Designing a nanobody against an iron-binding CDGSH zinc finger protein

The target was the iron-binding zinc finger CDGSH type domain-containing protein, with this sequence: MSVTIKVMDDGPFMVMGDFDIVDMEGRKFQFDKAQPIALCRCGKSASEPFCDGNHITMAYKSRVRA

The starting nanobody, numbered sequentially rather than by an antibody scheme, was: QVQLQESGGGLVQAGGSLRLSCAASGNIGRIINMGWYRQAPGKEREFVASIDIYGVTKYADSVKGRFTISRDNAKNTVYLQMNSLKPEDTAVYYCAVIDLDLTEDFKWTLYWGQGTQVTVSS

Folding the sequences together gives this model.
Amino acid sequence: MSVTIKVMDDGPFMVMGDFDIVDMEGRKFQFDKAQPIALCRCGKSASEPFCDGNHITMAYKSRVRA
Amino acid sequence: QVQLQESGGGLVQAGGSLRLSCAASGNIGRIINMGWYRQAPGKEREFVASIDIYGVTKYADSVKGRFTISRDNAKNTVYLQMNSLKPEDTAVYYCAVIDLDLTEDFKWTLYWGQGTQVTVSS
Repeated sequence: MSVTIKVMDDGPFMVMGDFDIVDMEGRKFQFDKAQPIALCRCGKSASEPFCDGNHITMAYKSRVRA
Repeated sequence: QVQLQESGGGLVQAGGSLRLSCAASGNIGRIINMGWYRQAPGKEREFVASIDIYGVTKYADSVKGRFTISRDNAKNTVYLQMNSLKPEDTAVYYCAVIDLDLTEDFKWTLYWGQGTQVTVSS
């Protein structure tokens, strides 16, 4: 099984697949596993590591291409 | 397309209370954030309160301790309980909703309500 991470223009990482999220001490975050999962990229979410939509309200800009 | 229906505004005496509601309907993906902004005449629209899908709330300093935001996920509805109202709270209150489209594009869209007038008389 693979995990896919889509890097959105001006937005979060969108993550699909079977994975855990752990803090730097190795403890698992508890979250609703309903896919996709949105992870903060803008650094302004009140619910880090999860996206709360603040990339919209703060007009976050970032475009990345492989 | 998400439609927002606001209700609960009106005229109230200073010190009174009102409860605003905003119900989302239509083609909803996943509502990540719901909140309220307000705009008084001649002023810029300002943030009042928000609640995200994880239950985390935020409040403007001017309303902390007086206003309480909550959401009912089964009804896709956000509420703003406004207590100890002051004339300075007089404004048009706008519901704001951030929806994540669950298609392969994962489009994030901010929707605004039409606004409901709150008038607090002294």

All structures and binding outcomes described here were computed, and none was measured.

Mutating L to I at position 110, in the binder's CDR3, gave predicted binding equivalent to that of the starting design, which remained the reference (the best design so far). Both side chains rested against target I56, so this hydrophobic contact seemed to tolerate a change in branching.

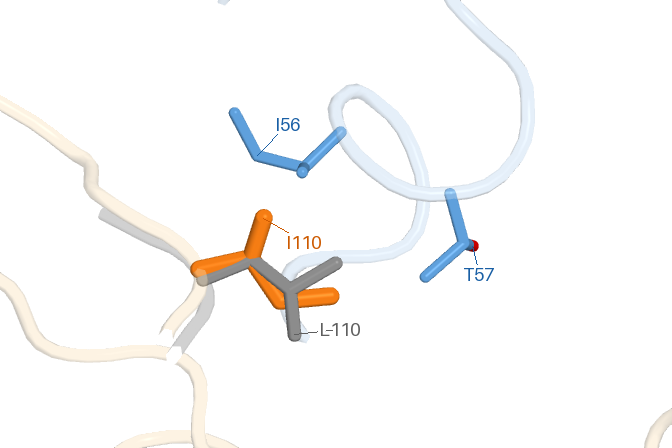
L to I at position 110 near target I56 and T57, with the old side chain gray, the new one orange and target residues blue. Only one of the repeated predictions is pictured each time, with dashes for its possible hydrogen bonds; the discussion ignores those that don't recur across predictions.

A variant carrying V to G at position 56, in CDR2, roughly matched the reference in predicted binding. Valine had leaned on target A46, whereas glycine only grazed A46 and S47. New contacts elsewhere, including a salt bridge from binder K58 to target D52, may have offset the loss. The reference stayed unchanged.

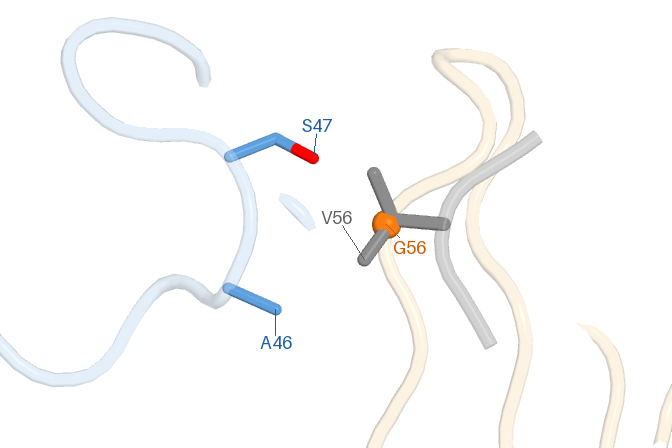
V to G at position 56, with target A46 and S47.

With N to Q at position 33 in CDR1 and D to N at position 52 in CDR2, the complex was predicted to be more stable. The longer Q33 kept the hydrogen bond to the backbone of target D52 and added one to target N54. Binder D52 had placed its negative charge beside target D52; neutral N52 hydrogen-bonded to that residue instead, while still bonding to target S47. Either mutation could have helped, and both entered the reference.

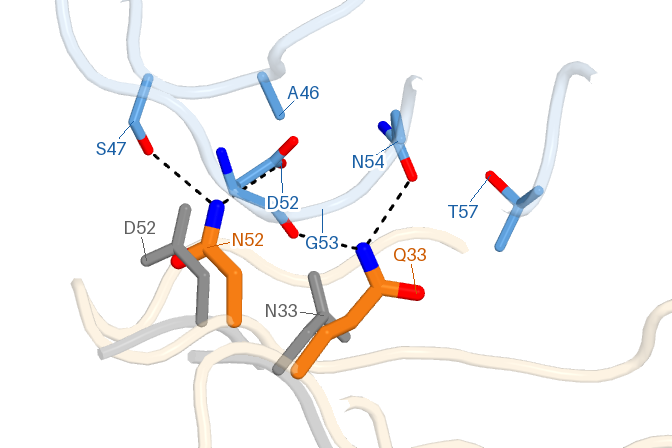
N to Q at position 33 and D to N at position 52, with target S47, D52 and N54.

Combining R to L at position 30 in CDR1 with N to Y at position 52 produced far looser predicted binding than the reference. The variant could not be placed reliably on the target. Leucine has no side-chain donor to replace the hydrogen bond from R30 to the backbone of target P36, and tyrosine may have been too bulky beside target S47 and D52.

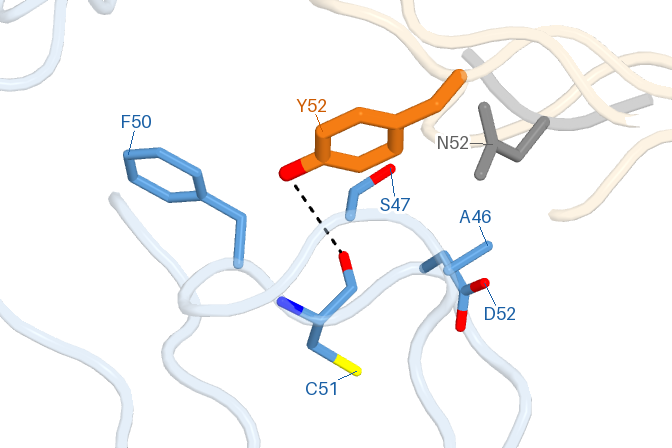
N to Y at position 52, with target S47, F50 and D52.

The binder with Y to S at position 54, in CDR2, underperformed the reference in modelled binding. The tyrosine ring had lain against target S47 and F50, while serine scarcely reached S47. Binder W108 also lost contact with target G53. The likely cost was the surface that the ring had covered.

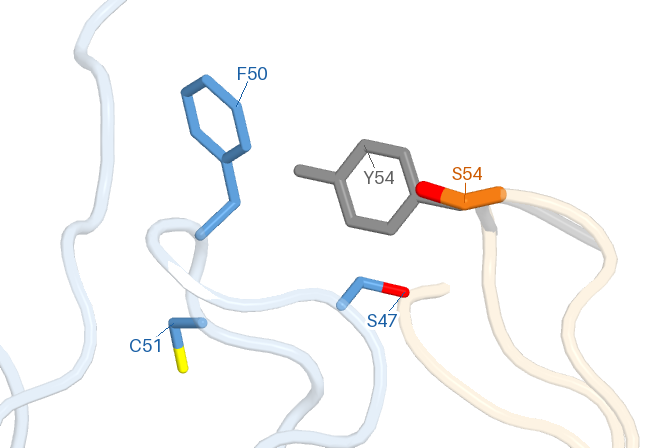
Y to S at position 54, with target S47, F50 and C51.

When the binder acquired V to G at position 56 and K to E at position 58, both in CDR2, the modelled complex became more stable. G56 again made little contact. K58 had only brushed target A46 and N54, but E58 packed against A46 and hydrogen-bonded to N54. This apparently outweighed its proximity to the negative target D52 and a lost backbone hydrogen bond from binder E104 to target K6. Since G56 alone had been neutral in the starting design, E58 was the likelier contributor. This variant became the reference.

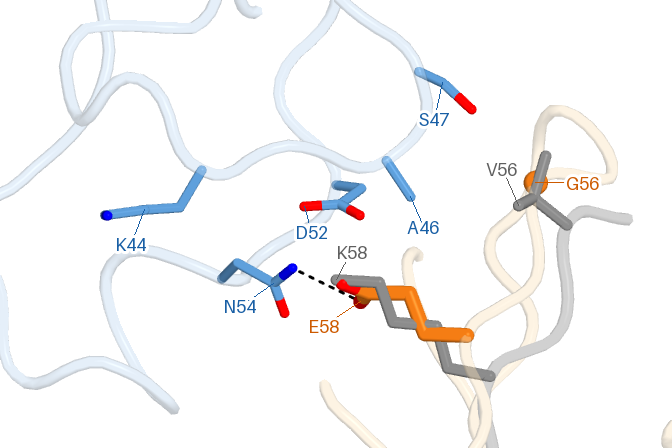
V to G at position 56 and K to E at position 58, with target A46, S47, D52 and N54.

Mutating Y to F at position 54 together with L to Y at position 100, in CDR3, loosened predicted binding. F54 still met target S47 and F50. Y100 packed against target M14, which leucine had hardly reached, and hydrogen-bonded to the backbone of target P36. However, binder R30 lost its bond to the backbone of target Q35, and binder L102 left P36. Either a disturbance at this target loop or the missing hydroxyl at position 54 could have been responsible.

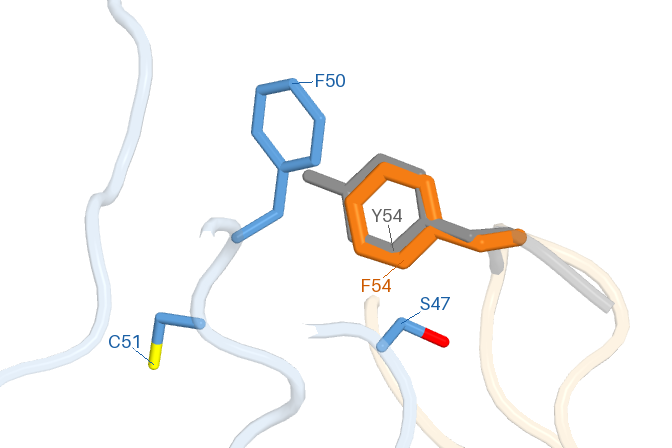
Y to F at position 54, with target S47, F50 and C51.

A variant with I to W at position 98, in CDR3, fell far below the reference in predicted binding. Isoleucine had sat against target G53; tryptophan kept that contact, hydrogen-bonded to the G53 backbone and reached target I56. These added contacts did not explain the outcome, although the large ring may have been hard to accommodate.

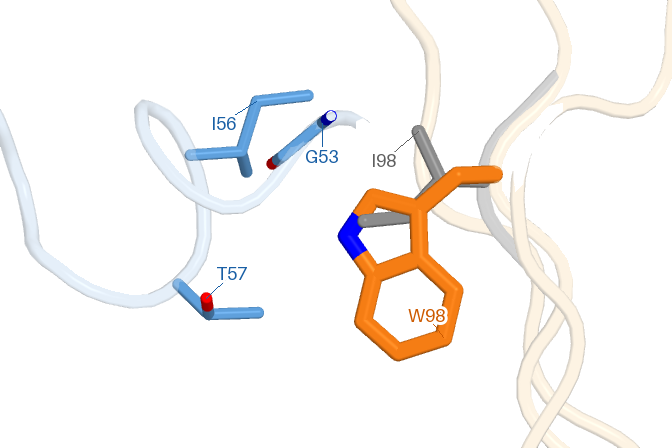
I to W at position 98, with target G53, I56 and T57.

Given N to E at position 52 and D to W at position 105, in CDR3, the complex was expected to be much less stable. No dependable binding geometry emerged. E52 would have returned a negative charge to the vicinity of target D52, a plausible penalty. D105 had only skimmed target K6 and M8, and the effect of tryptophan there could not be separated.

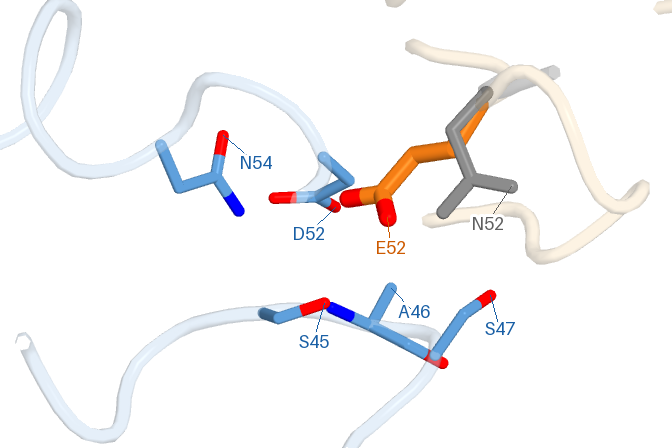
N to E at position 52, laid onto the earlier design's pose, with target S47, D52 and N54.

Pairing I to V at position 32, in CDR1, with Y to L at position 54 gave weaker computed binding than the reference. V32 still touched target D52, and L54 still touched target S47 and F50. Farther away, binder W108 lost target A38, C51 and G53 while gaining M14, suggesting that the smaller side chains altered how the binder sat.

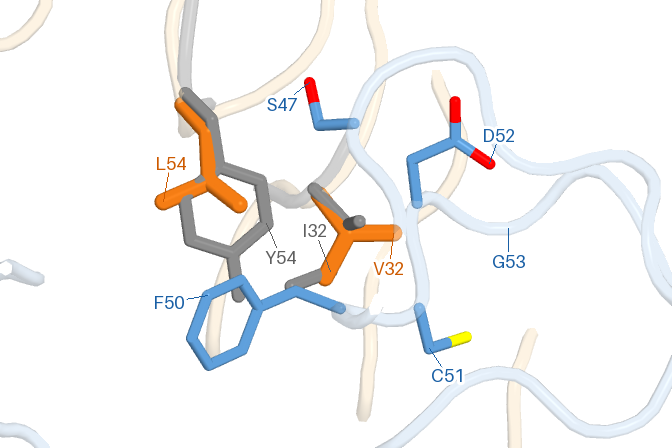
I to V at position 32 and Y to L at position 54, with target S47, F50 and D52.

The binder carrying R to P at position 30 and N to I at position 52 was predicted to bind far less well than the reference, and its placement was uncertain. Neither new side chain could replace the old hydrogen bonds, from R30 to the backbone of target Q35 and P36, and from N52 to target S47 and D52. Either loss might have mattered.

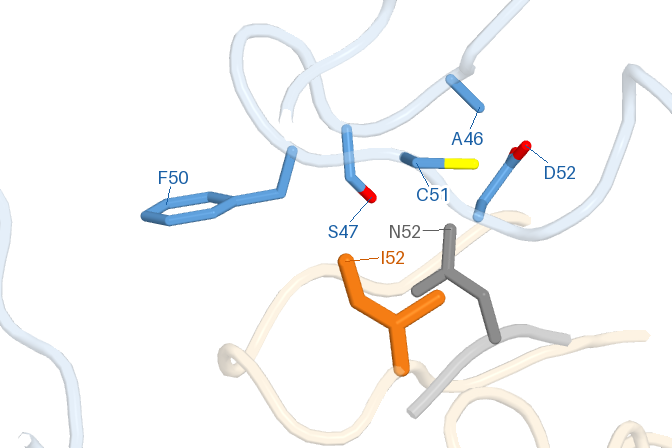
N to I at position 52, with target S47, F50 and D52.

With Q to N at position 33 and L to E at position 110, the predicted complex was far less stable. The shorter N33 kept its bond to the backbone of target D52, but both it and binder E58 lacked the earlier hydrogen bonds to target N54. E110 still met target I56, placing a charge beside a hydrophobic side chain, which was probably unfavorable too.

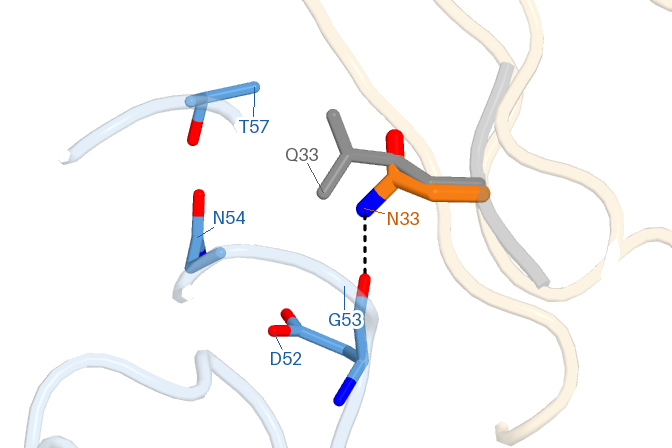
Q to N at position 33, with target D52, G53 and N54.

Mutating W to N at position 108, in CDR3, produced much looser predicted binding. Tryptophan had occupied a patch formed by target P12, A38, C51, G53, H55 and I56. Asparagine hydrogen-bonded to H55 but packed against only H55 and I56. The polar bond apparently could not compensate for the broad contact of an aromatic ring.

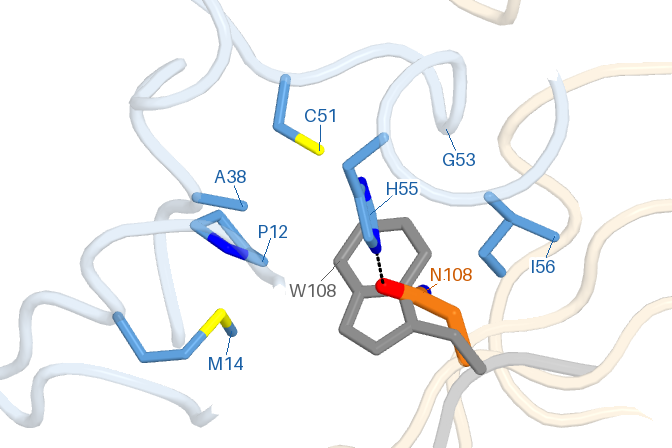
W to N at position 108, with target P12, A38, C51, H55 and I56.

A variant bearing L to V at position 100 was about level with the reference in computed binding and was not retained. Leucine had made only a glancing contact with target M14, and valine made no lasting contact at all, so there seemed to be little to lose by shortening this side chain.

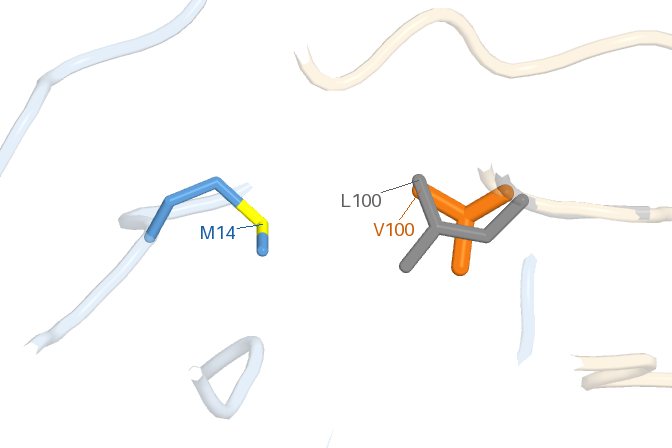
L to V at position 100, with target M14.

When the binder took Q to N at position 33 and E to K at position 58, the modelled complex became less stable. Both mutations restored starting residues, and each removed a hydrogen bond to target N54. K58 touched target A46 and bonded to the backbone of target K44, but this appeared to be a poor exchange for engaging N54.

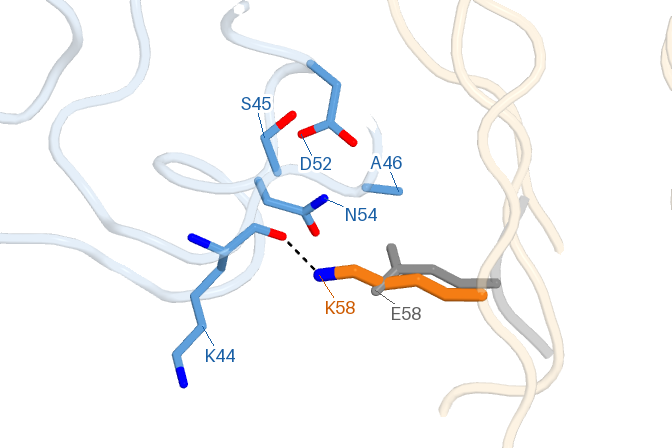
E to K at position 58, with target K44, A46, D52 and N54.

Together, Y to V at position 54 and L to E at position 110 gave far weaker predicted binding, with no trustworthy arrangement of the complex. Valine offered less surface than tyrosine for target S47 and F50, and glutamate replaced the hydrophobic partner of target I56. Both variants containing E110 had fared very poorly, which cast suspicion on it without isolating it.

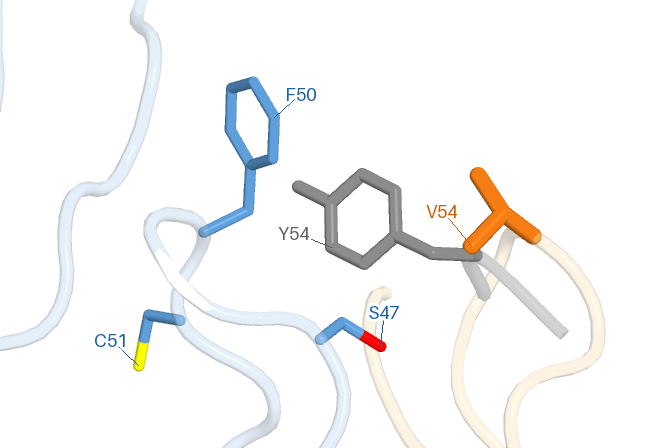
Y to V at position 54, with target S47, F50 and C51.

The binder with T to D at position 57, in CDR2, was predicted to bind about as well as the reference, which was kept. Threonine had barely reached target A46, and aspartate had no persistent target contact. The added charge was probably tolerated because it lay at the margin of the interface.

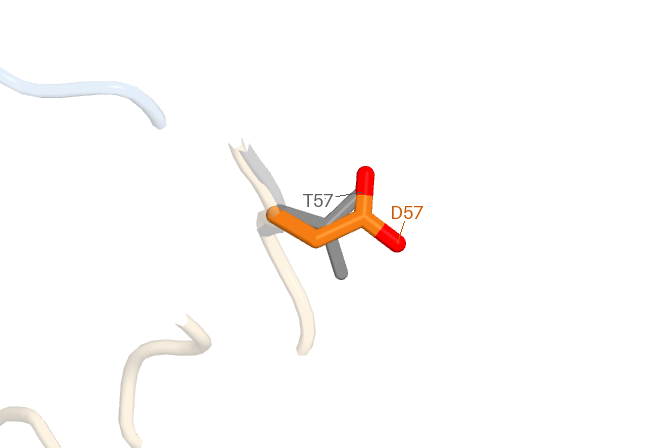
T to D at position 57, with no target residue close enough to be drawn.

With T to F at position 57 and I to L at position 98, the complex was computed to be less stable. F57 remained at the fringe of target A46, while L98 kept the contact with target G53 and added target I56. The contacts offered no clear cause, though the earlier tryptophan result suggested that position 98 was sensitive to shape.

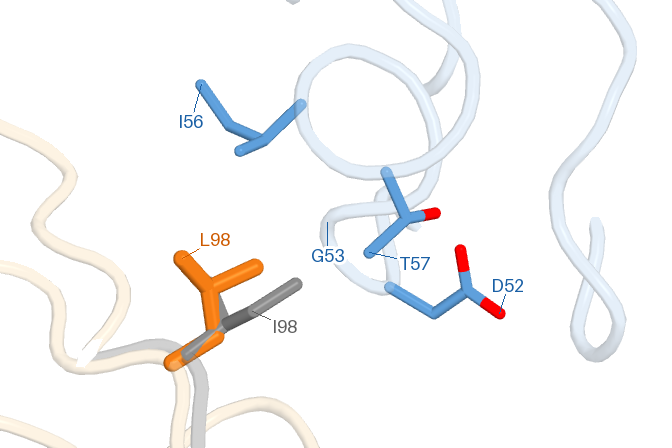
I to L at position 98, with target G53 and I56.

Mutating W to F at position 108 produced tighter predicted binding than the reference. Phenylalanine kept the contacts with target P12, C51, H55 and I56, gave up A38 and G53, and gained M14. Considered alongside asparagine, this suggested that the patch favored a hydrophobic ring and accommodated the smaller one better. The mutation was kept.

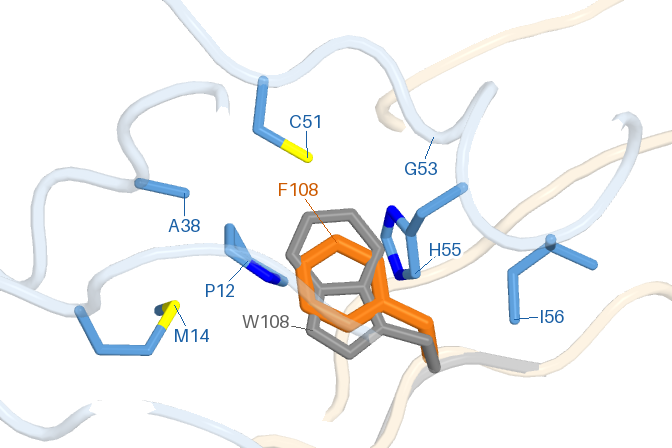
W to F at position 108, with target P12, M14, C51, H55 and I56.

That variant was the best overall, with a confidently modelled interface and far better predicted binding than the starting design. It carried N to Q at position 33, D to N at position 52, V to G at position 56, K to E at position 58 and W to F at position 108.

Its sequence was: QVQLQESGGGLVQAGGSLRLSCAASGNIGRIIQMGWYRQAPGKEREFVASINIYGGTEYADSVKGRFTISRDNAKNTVYLQMNSLKPEDTAVYYCAVIDLDLTEDFKFTLYWGQGTQVTVSS

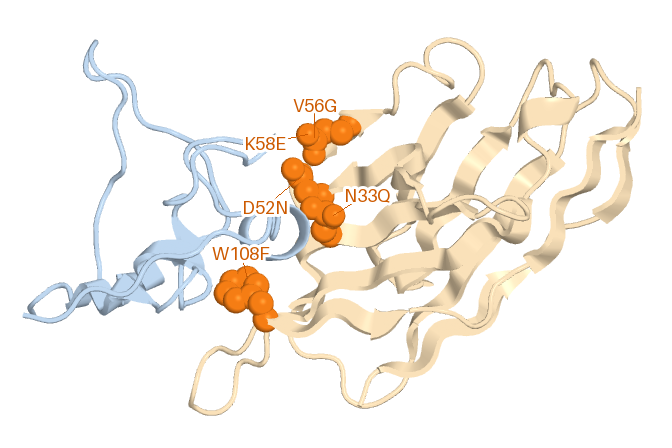
The whole final complex, with the target pale blue, the binder pale orange and side chains that differ from the start as orange spheres.

Overall, the predictions favored a binder that met the target loop around S47 and D52, and the neighboring N54, with hydrogen bonds. Binder Q33, N52 and E58 supplied these through a long amide, a compact neutral amide and a carboxylate, although none was tested alone. Binder R30 bonded to the backbone of the target loop from A34 to P36. The predictions also favored aromatic and hydrophobic packing: binder Y54 against target S47 and F50, binder F108 in the patch around target P12, M14 and H55, binder I98 against target G53, and leucine or isoleucine at position 110 against target I56. Binder L102 and F106 covered target P36 but were never varied.

The clearest things to avoid in the binder were small polar residues at positions 54 and 108 and tryptophan at position 98. Paired mutations also argued, less directly, against replacing R30, putting an acidic, bulky or hydrophobic residue at position 52, or placing glutamate at position 110. Glycine at position 56, aspartate at position 57 and valine at position 100 made little predicted difference, and extra contacts alone did not ensure stronger predicted binding.